The target was a YbaK/aminoacyl-tRNA synthetase-associated domain-containing protein from Paenibacillaceae.

Target sequence: MEQLKAILGKSKFSYELIQHEKPIISAQDGADYFGIEIGQTAPTLIIKTDKGFFSLIVSGNRGKVNFDEIAEILGCSQVKLASRKEVQKVTGFEVGSVPLIGLVLPCVIDKYLYHYPFIYGGTGERTCTLKIEPQALEELNQVKAIFG

Starting minibinder: MNLTPEQKKAFKKILRLMLAAAEAIGKEGDEDAAVLFAELMLLKENSSEEEMKEIYRKAIRIARKHGGKYEKDREEVRKAFRKLFGDEDPEQ

The predicted pose of the binder on its target:
Amino acid sequence: MEQLKAILGKSKFSYELIQHEKPIISAQDGADYFGIEIGQTAPTLIIKTDKGFFSLIVSGNRGKVNFDEIAEILGCSQVKLASRKEVQKVTGFEVGSVPLIGLVLPCVIDKYLYHYPFIYGGTGERTCTLKIEPQALEELNQVKAIFG
Amino acid sequence: MNLTPEQKKAFKKILRLMLAAAEAIGKEGDEDAAVLFAELMLLKENSSEEEMKEIYRKAIRIARKHGGKYEKDREEVRKAFRKLFGDEDPEQ
């Protein structure tokens, strides 16, 4: 949390760190809690490829993610979700709480997120949500590709 | 497609029960459950009946590895599924 606040404090982007007592894990629960379109939710997944691990930031409105498309964009032969143990090892976070920014990983972003003035994503804590402009992702993360 | 309040309640029960079970089983080392947990994080209330049946069948297959431990949860989910999509049995 302190590292995330330091990154955000240096940024020129509008943001809000929203504390909530009920843990939020799923995109649908987040949309219901905040009263927003599910597409504004931005869960972060970790994918394993033959070129290493990437964070994958997905719009809650995406539906099923097409891993073949992501493999083509990255120039990889295979893409799959990282295991629970791999996620913790490479990020230090649990699946379901992976932060939206601040990971030391290359990043792939769902282009649907850019349809919204603000998106709502993880902070490393299931009881805290980051509301931020989607344009901040390209400035604050190491973006390798945008898919969708 | 807007769900009725009753249908939304049914969807939320399905999601809550499946997420809790998938997380617990995944933490025991079952990688299929860990993958299902991630899929459930992205499941939408306006998902198609076909997509919901696929998720449900995956959940049943995983739960069967653990004997009857999740049988009551399975029955609760089955009832909620019928409320969401009508009387059709999702296990057929």

All structures and effects on binding were computational predictions, not measurements.

The complex with the K27R/L42D mutant was predicted to be far looser than with its parent, the starting design. In the parent, binder Lys27 had rested against target Arg84, and Leu42 against target Pro43. The mutant could not be placed reliably. Either charge repulsion at Arg84 or a carboxylate beside the nonpolar proline could have been responsible.

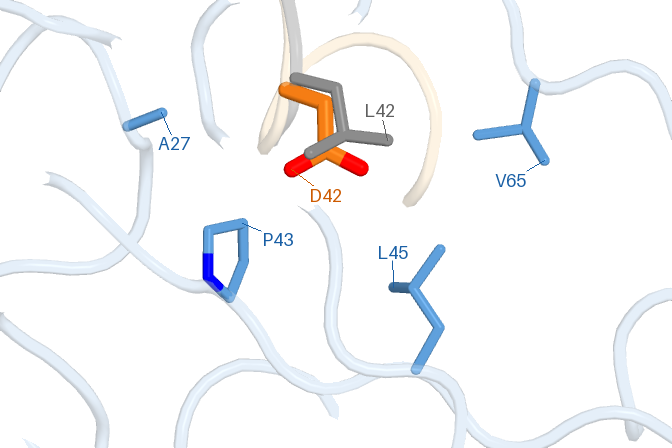
L42D overlaid on the parent's pose near target Ala27, Pro43, Leu45 and Val65, with the old side chain gray, the new one orange and target residues blue. In every panel, a dashed line is a polar contact in that particular model; only those that persist from model to model count as bonds in the text.

L19Q/E23W seemed to diminish predicted affinity sharply. On the binder's first helix, Leu19 had grazed target Ser26, while Glu23 had formed a salt bridge with target Arg126. No dependable binding mode emerged. Losing the charge pair was a plausible cause, although this mutant did not separate the two changes.

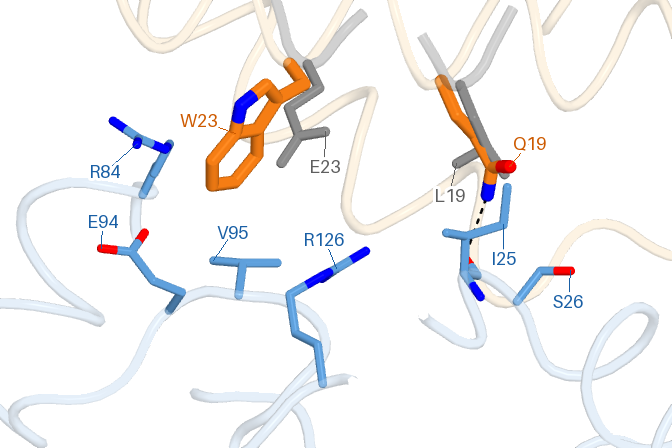
L19Q and E23W near target Ser26, Glu94, Val95 and Arg126.

For L19Y, the computed verdict was strongly unfavorable. Binder Leu19 had only brushed target Ser26, yet tyrosine left the binder's placement uncertain. So light a contact did not explain the loss, though the ring may have lacked room.

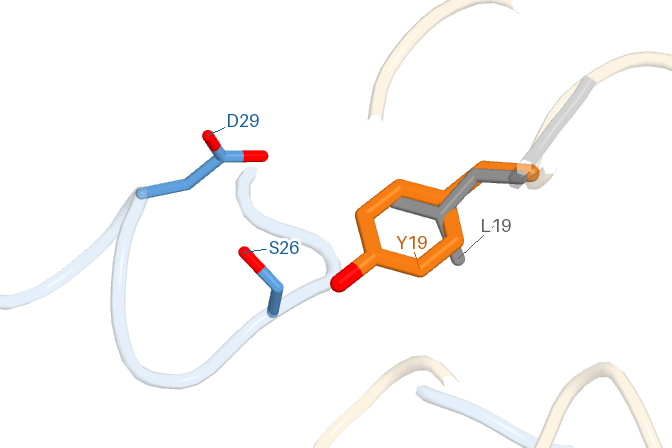
L19Y beside target Ser26 and Asp29.

The complex bearing E45D was predicted to be about as tight as the parent's. In the binder loop after the second helix, aspartate kept the backbone hydrogen bond to target Gln28, gave up packing against it and no longer sat near the like-charged target Asp32. Binder Lys12 replaced Phe11 against Gln28, and binder Arg16 gained a salt bridge to target Asp29. These shifts may have cancelled out, and the mutation was not kept.

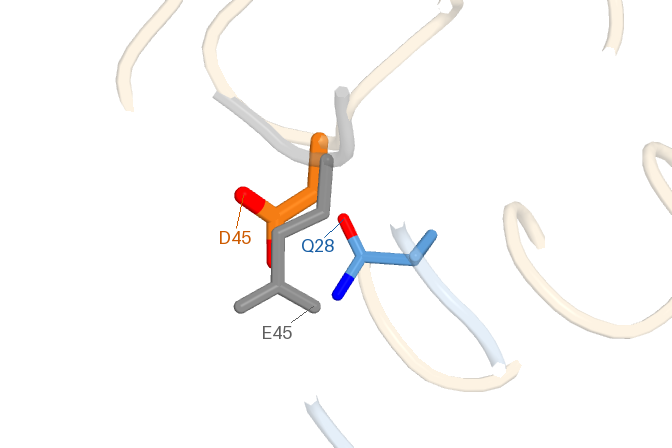
E45D beside target Gln28.

E23F appeared to weaken modelled binding greatly. Phenylalanine could not replace the salt bridge from binder Glu23 to target Arg126, and the mutant found no convincing position. As a single change, it suggested that the acidic side chain mattered here.

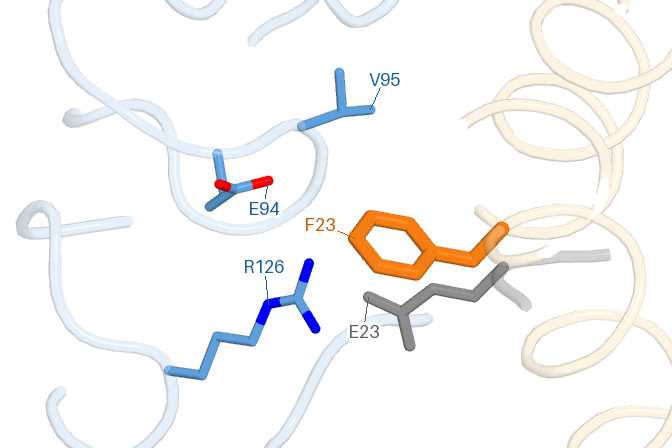
E23F near target Glu94, Val95 and Arg126.

The prediction for G26D/M41S was strongly unfavorable. Binder Asp26 gained packing and a salt bridge with target Arg84, which glycine had hardly reached. Binder Ser41 kept the main-chain hydrogen bond to target Ala27 but lost methionine's contact with target Gly96. The missing nonpolar bulk may have outweighed the new charge pair, though neither mutation was tried alone.

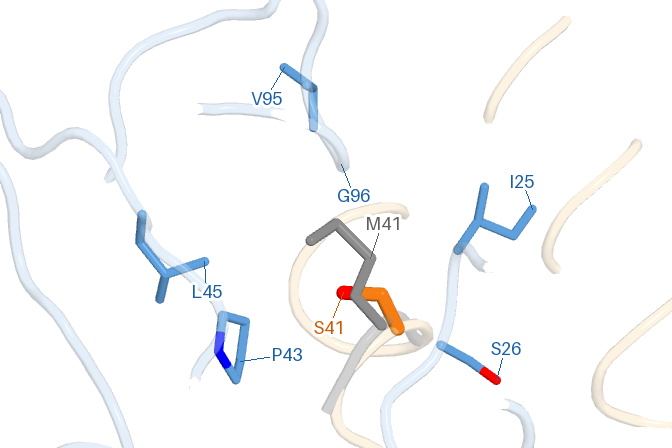
M41S among target Ile25, Pro43, Leu45, Val95 and Gly96.

With L42Q, the complex was expected to be much looser than with the parent. Leu42, on the binder's second helix, had lain against target Pro43, and glutamine left no trustworthy arrangement of the chains. Because the two side chains are broadly similar in size, polarity at a hydrophobic patch was the likelier problem.

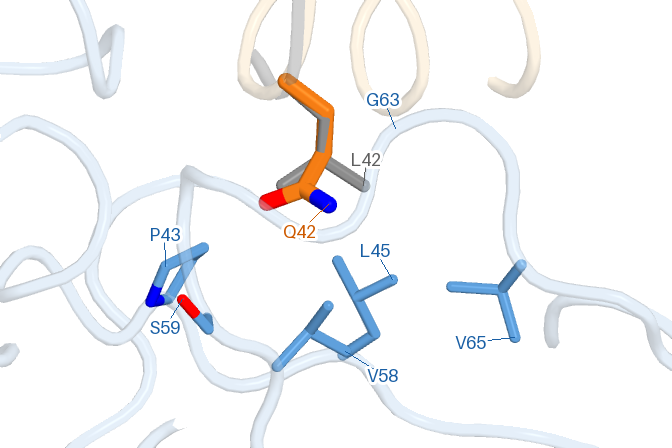
L42Q facing target Pro43, Leu45, Val58 and Val65.

L15M/L42E seemed to cut predicted affinity severely. Binder Leu15 had skimmed target Ser26, Gln28 and Asp29, but the mutant's contacts could not be assigned with confidence. Glutamate in place of binder Leu42 fitted the pattern of polar residues faring poorly against target Pro43, while the methionine's share remained unknown.

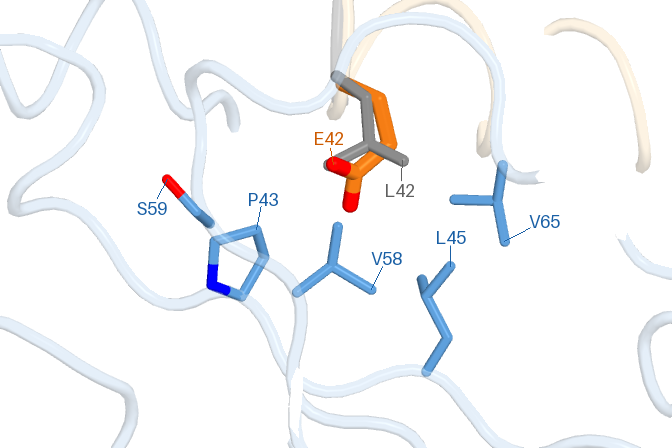
L42E overlaid on the parent's pose near target Pro43, Leu45, Val58 and Val65.

For F11Y/E45D, the modelled verdict was heavily unfavorable. Binder Tyr11 made only glancing contact with target Gln28, where phenylalanine had packed. Binder Asp45, Lys12 and Arg16 behaved as they had with E45D alone. Since that mutant had been neutral, the added hydroxyl was the probable liability, at least alongside Asp45, although the contacts did not account for so large a drop.

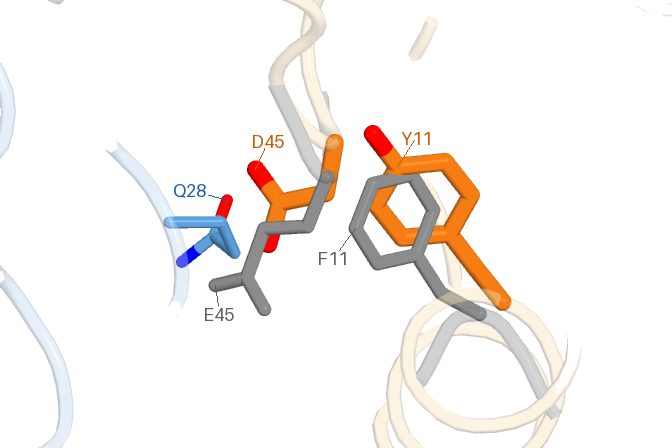
F11Y and E45D around target Gln28.

The L15M/K27R complex was predicted to be looser than the parent's. Binder Met15 retained just a faint contact with target Ser26. Binder Arg27 formed a salt bridge with target Glu94, but lost lysine's packing against target Arg84 and lay close to the positive charges of both that residue and target Arg126. Repulsion may have outweighed the bridge, though Met15 could also have contributed.

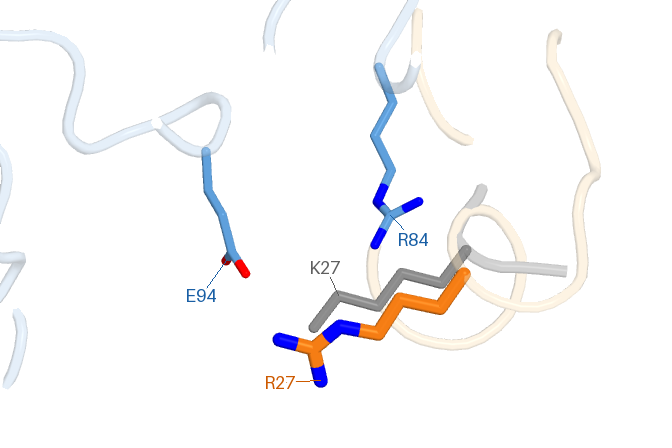
K27R near target Arg84 and Glu94.

E31Y/K44L appeared to lower computed affinity steeply. Binder Glu31 had leaned on target Ser83, while Lys44 in the binder loop had met target Ile38 and hydrogen-bonded to the backbone of target Asn61. The mutant had no well-defined docking position. Leucine's inability to donate that bond was one possible reason, and tyrosine's bulk another.

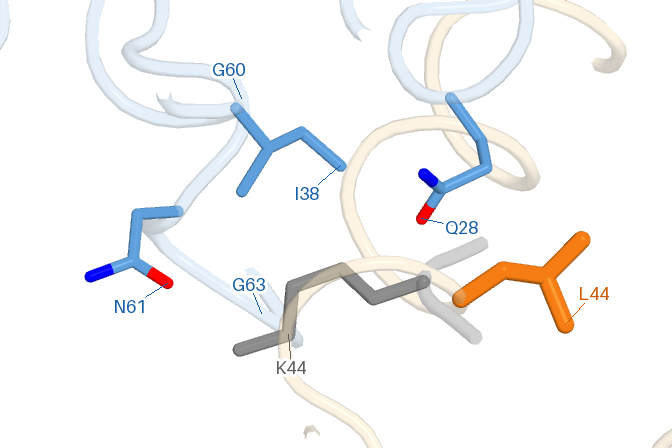
K44L overlaid on the parent's pose near target Gln28, Ile38, Gly60 and Asn61.

For D73E, the predicted verdict was favorable, and this mutant became the parent. Neither residue at this site on the binder's fourth helix made steady contact with the target. Elsewhere, binder Lys12 replaced Phe11 against target Gln28, binder Arg16 paired with target Asp29, and binder Glu45 no longer lay near target Asp32. Similar shifts had accompanied the neutral E45D, so the contacts did not explain the gain, which may have been indirect.

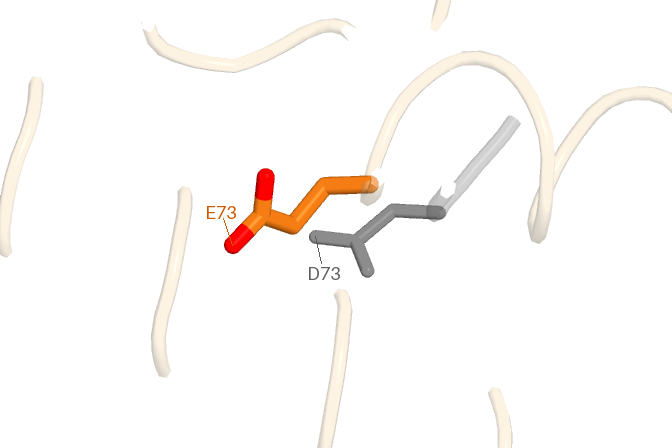
D73E, with no target residue close enough to draw.

The complex bearing I14A/E39Q was expected to be about as tight as the new parent's, and the pair was not retained. Neither binder position engaged the target consistently before or after, which probably explained the tolerance. Binder Phe11 regained its contact with target Gln28, while Lys12 stopped packing against target Asp32.

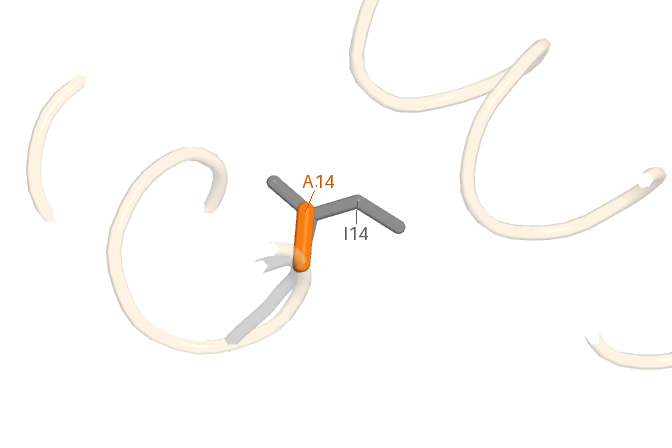
I14A, with no target residue near enough to show.

E23T/K44V seemed to reduce predicted affinity drastically. Binder Glu23 had bridged to target Arg126 despite the nearby negative charge of target Glu94, and binder Lys44 had lain against target Ile38 and Asn61. No reliable complex was obtained. The short, branched replacements plausibly failed to reach these partners, and threonine also lacked the charge.

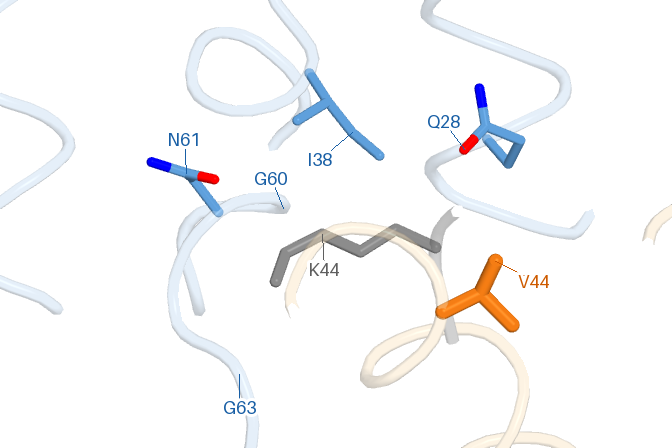
K44V overlaid on the parent's pose near target Gln28, Ile38, Gly60 and Asn61.

The computed verdict on K44N/K79E was favorable, and both mutations joined D73E in the parent. Binder Asn44 kept the contact with target Ile38, exchanged packing against target Asn61 for Gln28, and hydrogen-bonded to the backbone of target Gly60. Target Gln28 also gained packing from binder Phe11 and Leu15 and a hydrogen bond from binder Glu45. The compact amide may have seated the loop better. Binder position 79, on the fourth helix, had no lasting target contact either way, but an indirect contribution could not be excluded.

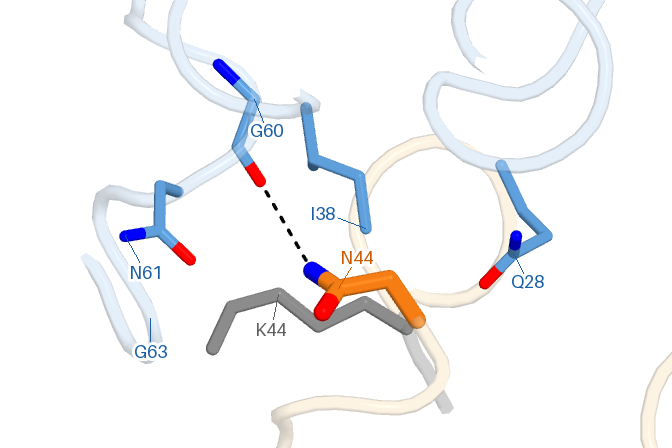
K44N among target Gln28, Ile38, Gly60 and Asn61.

With E31D/L42F, the complex was predicted to be little different in strength, and the parent was kept. Binder Phe42 preserved leucine's contacts with target Pro43 and Val58 and also reached target Leu45 and Gly60. However, binder Met41 lost its own contact with Leu45, and the shorter binder Asp31 no longer held target Ser83. The hydrophobic patch apparently accepted a ring, with gains and losses perhaps balancing.

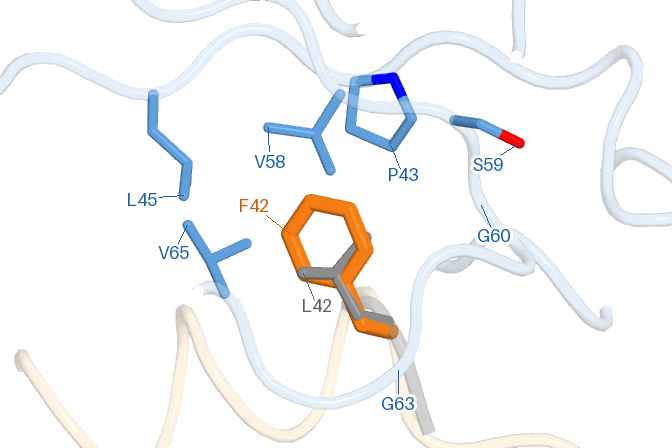
L42F facing target Pro43, Leu45, Val58 and Gly60.

F11V/A34I appeared to diminish modelled affinity greatly. Binder Ile34 packed against target Arg84, which alanine had only grazed, but binder Val11 lost contact with target Gln28. Binder Leu15's packing and Glu45's added hydrogen bond to Gln28 also disappeared, as did Lys12's packing against target Asp32. Loosening around Gln28 was the likely cause, although the mutations were not separated.

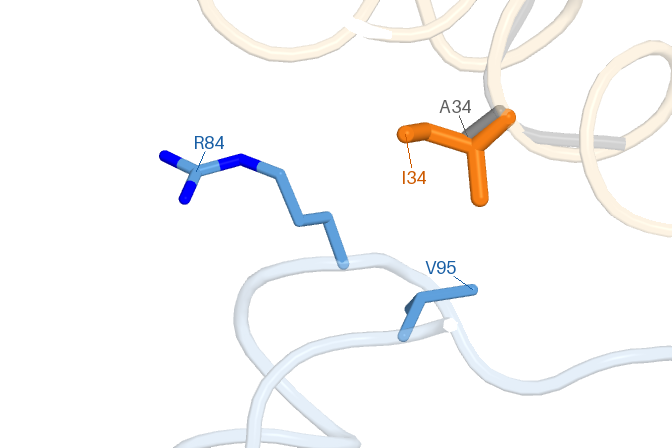
A34I near target Arg84 and Val95.

The best design overall carried K44N/D73E/K79E and was predicted to bind far better than the starting design, with a confidently modelled interface.

Final sequence: MNLTPEQKKAFKKILRLMLAAAEAIGKEGDEDAAVLFAELMLLNENSSEEEMKEIYRKAIRIARKHGGKYEKEREEVREAFRKLFGDEDPEQ

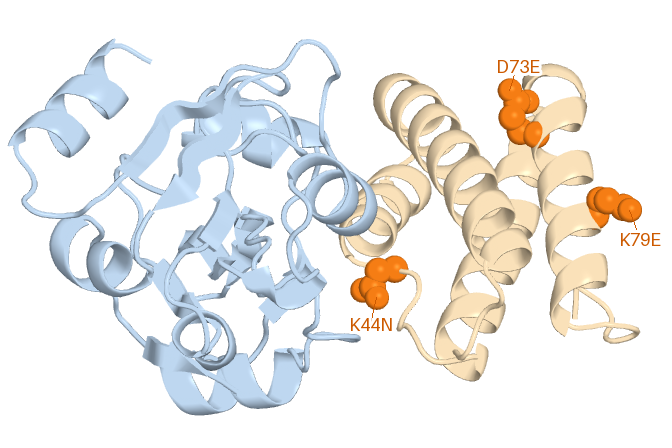
The whole final complex, with the target pale blue, the binder pale orange and the K44N/D73E/K79E side chains as orange spheres.

The predictions favored a hydrophobic center on the binder's second helix: Phe37, never varied, against target Ile25 and Val95; Met41 against target Leu45 and Gly96, with a backbone bond to target Ala27; and leucine or phenylalanine at position 42 against target Pro43 and Val58. They also favored surrounding target Gln28 with binder Phe11, Lys12, Leu15, Asn44 and Glu45, with position 44 donating a hydrogen bond to the target backbone. Complementary charges completed the interface, pairing binder Glu23, Lys12, Arg16 and Glu54 with target Arg126, Asp32, Asp29 and Lys64, respectively. Away from the interface, binder Glu73 was worth keeping.

The changes most clearly disfavored in the binder were a polar or acidic residue at 42, loss of the acid at 23 and tyrosine at 19. Paired mutations also argued, less directly, against replacing Phe11, shortening Met41, and placing arginine at 27 or an aliphatic residue at 44. New contacts with target Arg84 did not compensate when packing at binder position 11 or 41 was lost.